The surface this minibinder covers on cytidine deaminase from birds (Neognathae) is made mostly of loops, with aromatic and other nonpolar side chains set among small polar ones. All structures and outcomes here are predictions, with no binding experiment behind them.

Target sequence: MRKQTQRELNPHPDPNTSRLGMMPGARVGRYPDGALRSGKYLTTSASSCGAGSAGMEGSECLQLLLRRCREAKDCAYCPYSRFPVGAALLTVGGEIFSGCNVENACYSLGVCAERIAIQKAISEGHTRFRAMAIASDMSDFITPCGACRQVMREFGTDWDLYLTKPDGTYIVKTLQELLPLSFGPEDLHKA

Starting binder, 93 residues: GEKLFNREEILEVLVDMVRLIIRNIFEHYGVEVTEEQFEIIVDEMRDFLREQIEENNFDELTESELGYVRYRLLQDFGEEIEYDVLELAKELQ

In silico complex, binder last:
């Protein structure tokens, strides 16, 4: 018989969260000062974003990013879960790199949408990021898995994650909100 | 809306996915088992899945929620499932 700890598929549900026990503190609505940062997808014809680190809410850049993550979802290779996930990563230079989950029969070789987007950006020389949008077919918001959060943490904590639903709504979280006591590169330089 | 899956239906959907996973793992690694051995391995995974459904209180799920559970099963347990089914196959042979 296989022996392992009593590790759950997800954390135990909090009555104030989704019934699948998504991260505590995930919210809908407008992001505060406040309020939850949120919004709704609009159709855009924009094909690129301007450079910079300015806020994104209400911008054509955000709308492009949200569109790109949903388009990426449709490319997923997920015959085992049948749960497609898309991600779109925005660099500080204004480039967008998208990814989708790519499953494998040897499951240790599968790669999440978020990591594919990051790996594409890195292999094209981009290491500074402004935002990532994430899309799935879930009727509630999903968050990156722990491995993906750690990969994201390598590149800083101050960029935004736009977690979307199929109905076009989204919420915004920072990586710091998802990994408040994370290990990062600065911890290696303390010696 | 969406169809609601009860615990028994959830278990069977997850078992169906795990059957596919096990067959693909064995094909990839060149592992041969009898159908009886295969079903023993599936039964071990069924027990694990039943425990997860109970521990997470998955009493009713929509189709999209069940899809997310399959996705998380692969992300959180995929490597462990692969290792464990290969070890079980060795023990049965």
């Amino acid at each position: 018989m296989r022996k392992q700890t009593q590790r759950e598929l997800n954390p135990h549900p909090d009555p104030n969260t989704s019934r699948l026990g998504m991260m505590p503190g995930a919210r809908v609505g407008r992001y505060p000062d406040g309020a939850l940062r949120s919004g709704k997808y609009l159709t855009t014809s924009a094909s690129s974003c301007g450079a910079g680190s300015a806020g994104m809410e209400g911008s054509e850049c955000l709308q492009l990013l949200l569109r790109r993550c949903r388009e990426a979802k449709d490319c997923a290779y997920c015959p085992y879960s049948r749960f497609p996930v898309g991600a779109a990563l925005l660099t500080v230079g204004g480039e967008i790199f998208s990814g989708c989950n790519v499953e494998n029969a040897c499951y240790s070789l599968g790669v999440c949408a978020e990591r594919i987007a990051i790996q594409k950006a890195i292999s094209e020389g981009h290491t500074r990021f402004r935002a990532m949008a994430i899309a799935s077919d879930m009727s509630d918001f999903i968050t990156p898995c722990g491995a993906c959060r750690q990969v994201m943490r390598e590149f800083g904590t101050d960029w935004d994650l736009y977690l979307t639903k199929p109905d076009g709504t989204y919420i915004v979280k920072t990586l710091q909100e998802l990994l408040p006591l994370s290990f990062g590169p600065e911890d290696l330089h303390k010696a | 809306g969406e169809k609601l899956f009860n615990r028994e239906e959830i278990l069977e959907v997850l078992v169906d996915m795990v059957r596919l996973i096990i067959r693909n793992i064995f094909e990839h690694y060149g592992v041969e088992v009898t159908e009886e051995q295969f079903e023993i391995i599936v039964d071990e995974m069924r027990d694990f899945l039943r425990e997860q459904i109970e521990e997470n209180n998955f009493d009713e799920l929509t189709e999209s929620e069940l899809g997310y559970v399959r996705y998380r099963l692969l992300q959180d347990f995929g490597e462990e499932i692969e290792y464990d089914v290969l070890e079980l196959a060795k023990e049965l042979q």

Two binder helices make most of the contacts. Helix 1 lies against target Y80, A105 and C106, while helix 3 reaches target S81, the nonpolar patch of F83, M138 and I142, and the target's N-terminal stretch. Each candidate is made from the current lead and compared with it, beginning with the starting design. Swaps always refer to binder residues.

The first candidate is D84Y, replacing a helix 3 aspartate that rests against target R2. It is expected to make little difference. The tyrosine meets target T5 instead, and binder E82 loses touch with target C106, so the swap seems only to shuffle contacts.

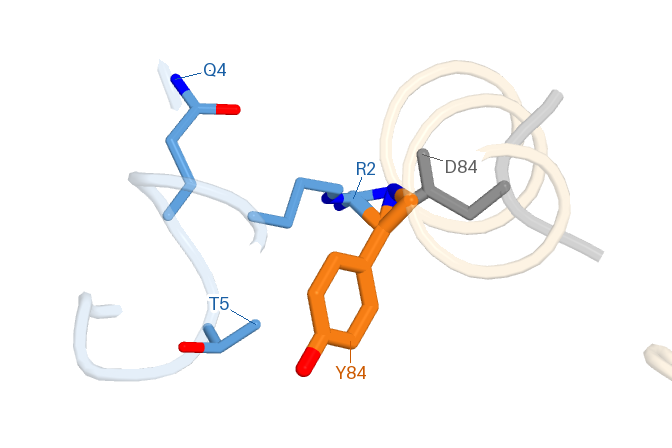
D84Y near target R2, Q4 and T5, with the old side chain in gray, the new one in orange and target residues in blue. Only one of the repeated predictions is pictured each time, with dashes for its possible hydrogen bonds; only those that persist from model to model count as bonds in the text.

Next come E55R and L74R together. E55, on helix 2, grazes target Q6, and L74, on helix 3, sits against target Y80 and S81. Predicted binding stays about level. R55 hydrogen-bonds to the backbone of target T5 and Q6, while R74 keeps the leucine's partners and adds a salt bridge to target E103 and a hydrogen bond to the N104 backbone. The cost of desolvating and ordering two arginines may cancel those gains.

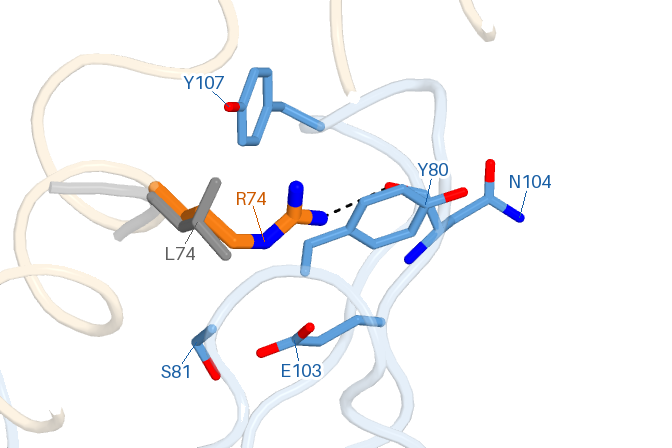
L74R with target Y80, S81, E103 and N104.

L20Y puts a ring on helix 1 where leucine touches target Y80. This is expected to neither help nor hurt. The tyrosine still meets Y80, but binder N24 loses its hydrogen bond to that residue and binder E82 leaves target C106. The added bulk apparently buys nothing overall.

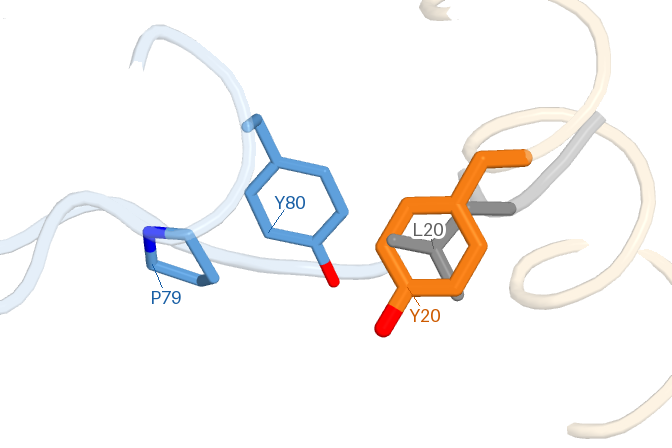
L20Y beside target P79 and Y80.

Y68S shrinks the helix 3 tyrosine that nestles among target F83, M138 and I142. The swap is expected to hurt, and the binder can no longer be placed reliably on the target. Serine is probably too small and polar to cover that patch.

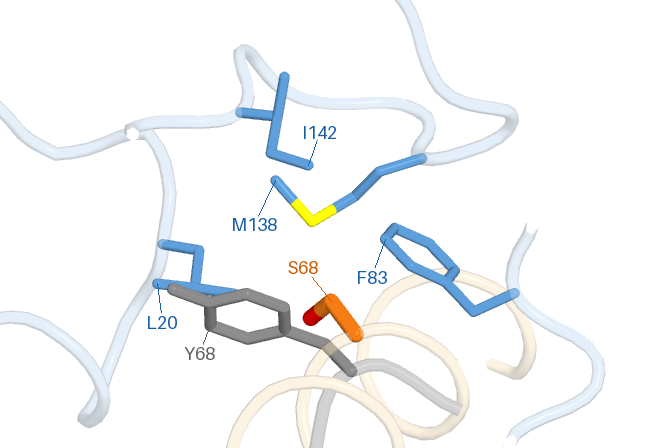
Y68S with target L20, F83, M138 and I142.

Another candidate replaces the same tyrosine with Y68R and adds I21V, at a helix 1 position with no consistent target contact. The pair is expected to hurt. No dependable bound arrangement emerges. A charge facing a nonpolar patch is a plausible cause, although this candidate alone cannot separate the swaps.

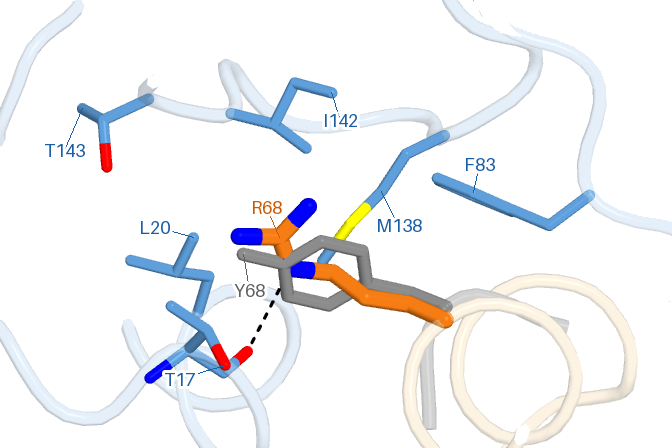
Y68R with target L20, F83, M138 and I142.

T62E, in a binder loop, and I81W, on helix 3, both change residues that lack a steady partner on the target. The expected effect is neutral. The binder shifts, E62 hydrogen-bonds to target S139, and W81 still finds no lasting contact. New contacts with target Q4 and P11 seem to add little.

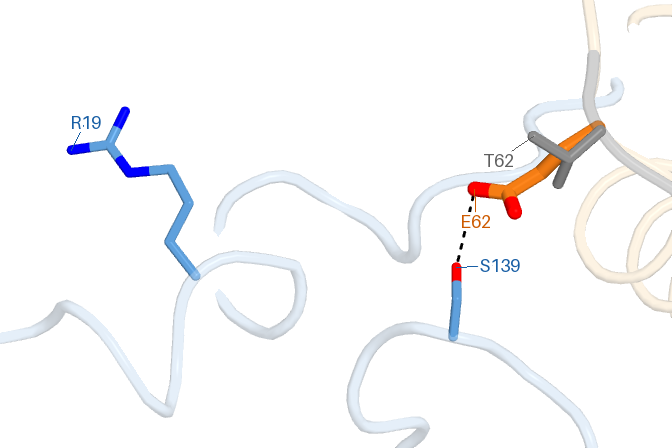
T62E near target R19 and S139.

F48E and Y71E turn two aromatics into acids. F48, on helix 2, has no regular target contact, whereas Y71, on helix 3, lies against target F83, V85 and N101. Together they are expected to hurt, leaving the binding geometry uncertain. Losing the Y71 ring could weaken the modelled interface, and losing F48 could disturb the binder's own fold.

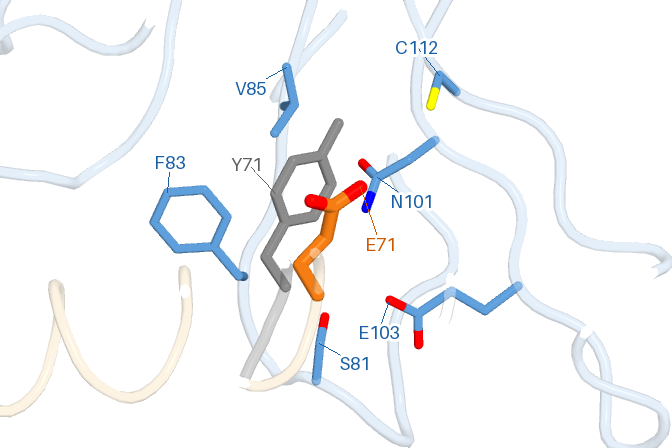
Y71E with target F83, V85, N101 and E103.

R70F replaces a helix 3 arginine that leans on target S81 and hydrogen-bonds to its backbone. This swap is expected to hurt. With no trustworthy placement there are no new contacts to read, but phenylalanine's side chain cannot donate that hydrogen bond, which may be the problem.

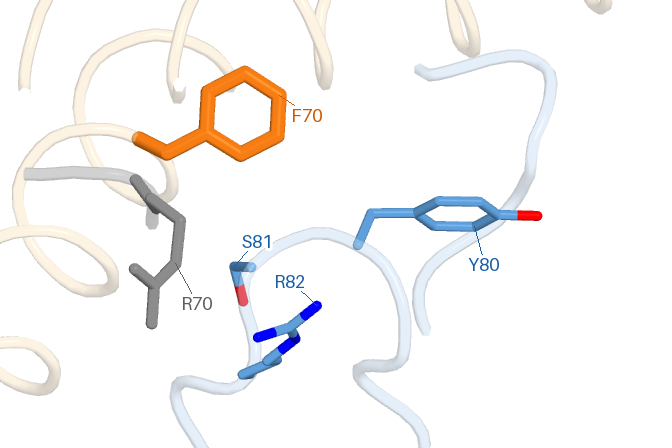
R70F beside target Y80, S81 and R82.

I21V now appears alone, trimming the helix 1 isoleucine that has no consistent target contact. It is expected to help, and this candidate becomes the current lead. The valine touches target Y80 and Y107, perhaps because a shorter side chain lets the helix settle more snugly. That also points to Y68R as the likely liability in the earlier pair.

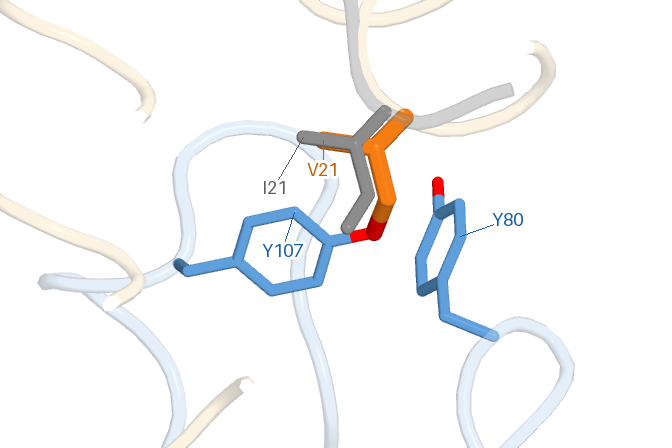
I21V with target Y80 and Y107.

With V21 in place, N24D and I25L change neighbors on helix 1. Here N24 rests on target Y80 and A105, and I25 only brushes A105. The pair is expected to help a great deal, and both swaps join the current lead. D24 hydrogen-bonds to target Y80, while L25 fits against target A105 and C106. A carboxylate is a good acceptor for a tyrosine hydroxyl, and leucine's branching may suit these small residues, but neither swap can be credited separately.

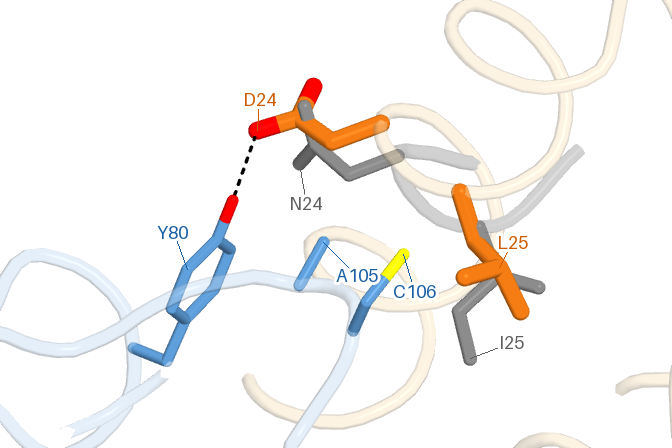
N24D and I25L with target Y80, A105 and C106.

T62K changes the loop threonine that has no steady partner, and S64D changes a helix 3 serine that touches target M138 and hydrogen-bonds to S139. Little change in binding is expected. D64 reproduces the serine's contacts and K62 adds a hydrogen bond to target S139, while binder E65 loses target M138. It looks like an even trade.

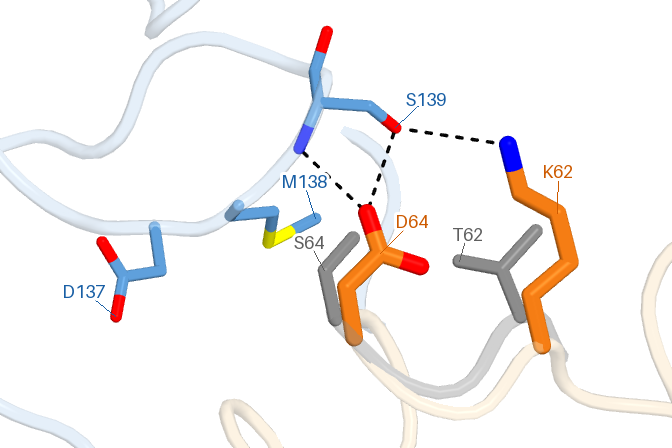
S64D and T62K near target D137, M138 and S139.

E82S shortens the helix 3 glutamate lying against target C106. The swap is expected to hurt. Serine hydrogen-bonds to the backbone of target A105, but the binder shifts, suggesting that the new bond does not replace the longer side chain's packing.

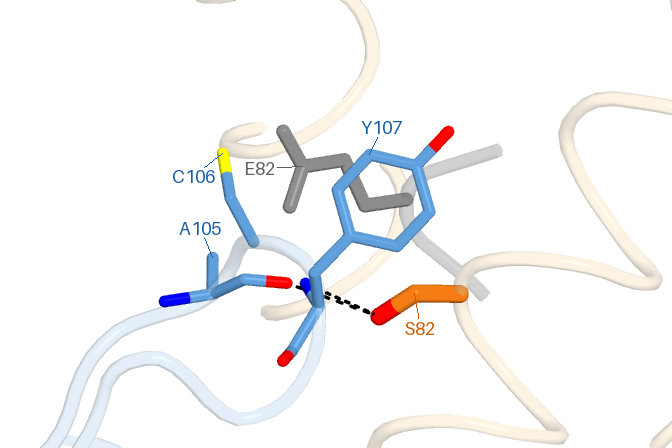
E82S with target A105, C106 and Y107.

Y68V alters the tyrosine that, in the current lead, touches the target's L20 as well as F83, M138 and I142. It is expected to hurt badly. Valine keeps the other partners but misses I142, binder S64 loses its bond to the target S139 backbone, and binder E65 comes off target M138. Taken with the serine and arginine variants, this suggests the patch needs a side chain that is both large and mostly nonpolar.

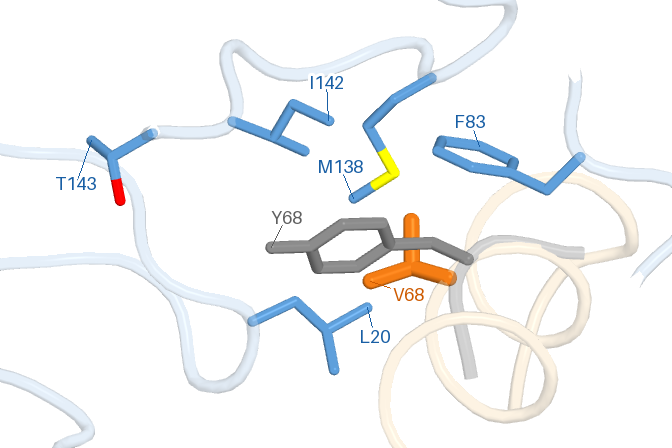
Y68V with target L20, F83, M138 and I142.

On helix 1, L20V shortens the binder leucine that contacts target Y80. This is expected to hurt. Valine still reaches Y80, and binder E82 even gains a hydrogen bond to the target Y107 backbone, so the contacts do not explain the loss.

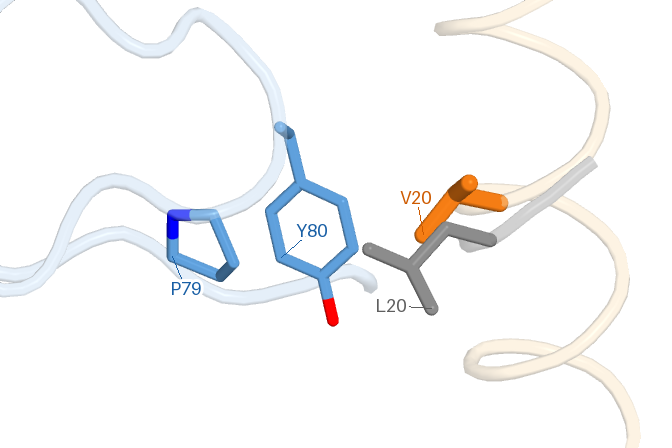
L20V beside target P79 and Y80.

Q75I is paired with E82S on helix 3, where Q75 touches target C145 and E82 touches target C106. The combination is expected to hurt. I75 reaches target C112 as well as C145, S82 only skims target A105, C106 and Y107, and binder E65 leaves target M138 and sits near the like-charged D140. Since E82S is unfavorable alone, the role of Q75I remains open.

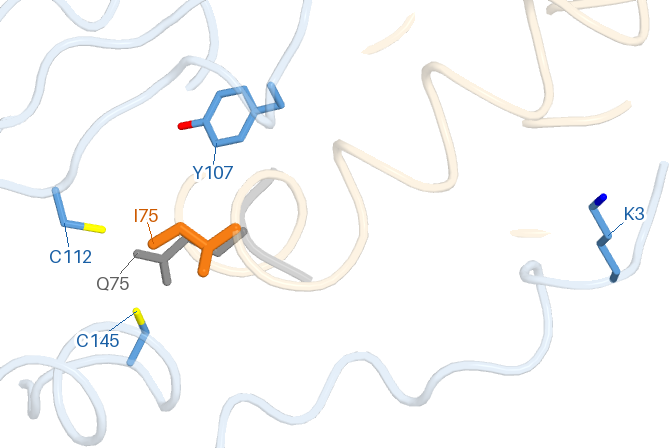
Q75I with target Y107, C112 and C145.

R70G and E80I also lie on helix 3. Binder R70 bonds to the target S81 backbone, despite the nearby positive charge of target R82, and binder E80 rests against target R2. These swaps are expected to hurt severely. The binder moves, leaving G70 in faint contact with target S81 and I80 with target H12. A lost hydrogen bond and glycine's poor helix propensity are plausible causes, though E80I may contribute.

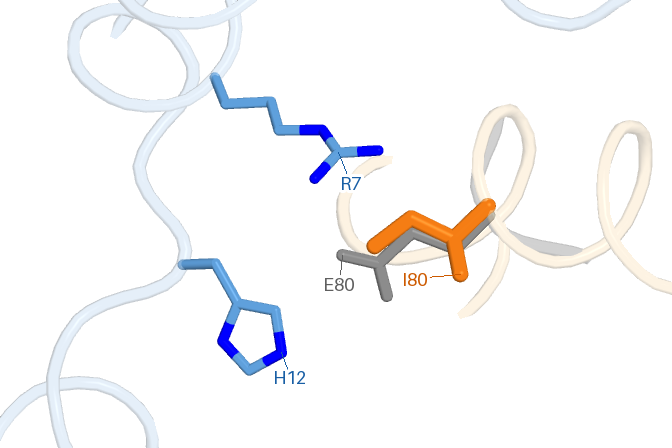
E80I near target R7 and H12, with the old binder laid onto the new pose.

D24V and Q75L make two polar positions nonpolar: the aspartate bonded to target Y80 and the glutamine against target C145. The pair is expected to hurt. V24 touches target A105 in place of Y80, L75 adds target Y107, and binder Y68 loses the target's L20. The missing hydrogen bond is a reasonable suspect, but the swaps are not separated.

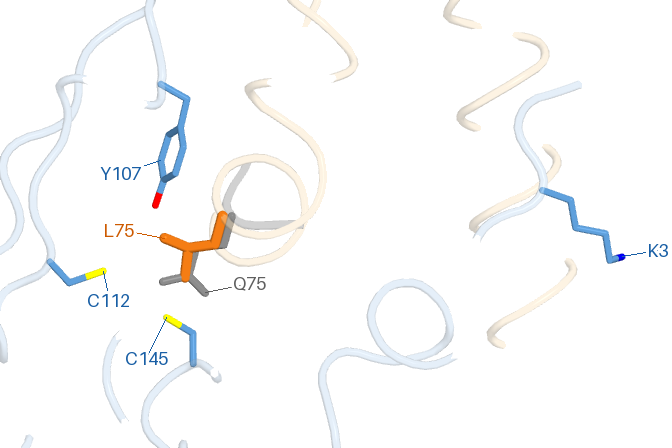
Q75L with target Y107, C112 and C145.

Q52V changes a helix 2 glutamine with no stable target contact in the current lead. Binding is expected to stay much the same. The binder shifts, and valine just grazes the target's L20 while binder Y68 loses it, apparently for no net gain.

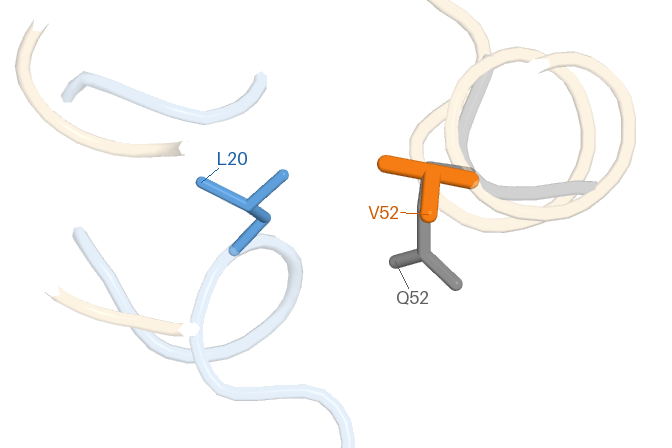
Q52V near target L20, with the old binder laid onto the new pose.

The best design overall carries I21V, N24D and I25L. It is predicted to bind far better than the start, with a confidently modelled interface.

Final binder: GEKLFNREEILEVLVDMVRLVIRDLFEHYGVEVTEEQFEIIVDEMRDFLREQIEENNFDELTESELGYVRYRLLQDFGEEIEYDVLELAKELQ

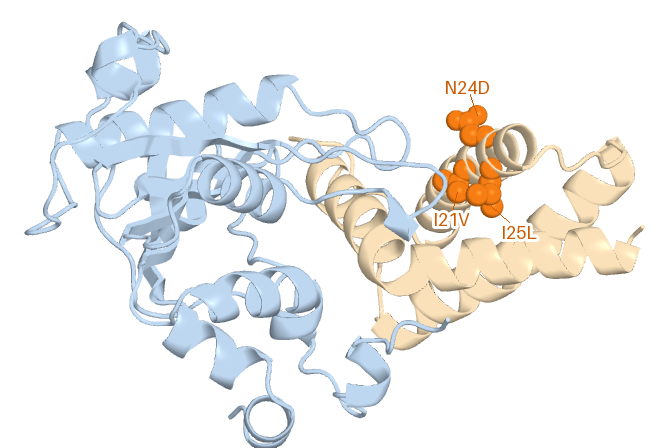
The final complex, with the target in pale blue, the binder in pale orange and side chains that differ from the start as orange spheres.

On helix 1, the predictions favor surrounding target Y80 with binder M17, L20 and a compact V21, plus a hydrogen-bond acceptor at D24 alongside L25 against target A105 and C106. On helix 3, they favor a large aromatic at 68 for the target's F83, M138 and I142 patch, an arginine at 70 to bond to the target S81 backbone, and a glutamate at 82 to reach target C106. Binder Y71 is probably worth keeping against target F83 and V85, and position 64 appears to accept either serine or aspartate for bonding to target S139. They disfavor shrinking binder positions 20, 68 or 82 and removing the hydrogen-bonding group at 70 or, less certainly, 24. Extra polar contacts from binder positions 55, 62 and 74 bring no predicted gain in the combinations tried.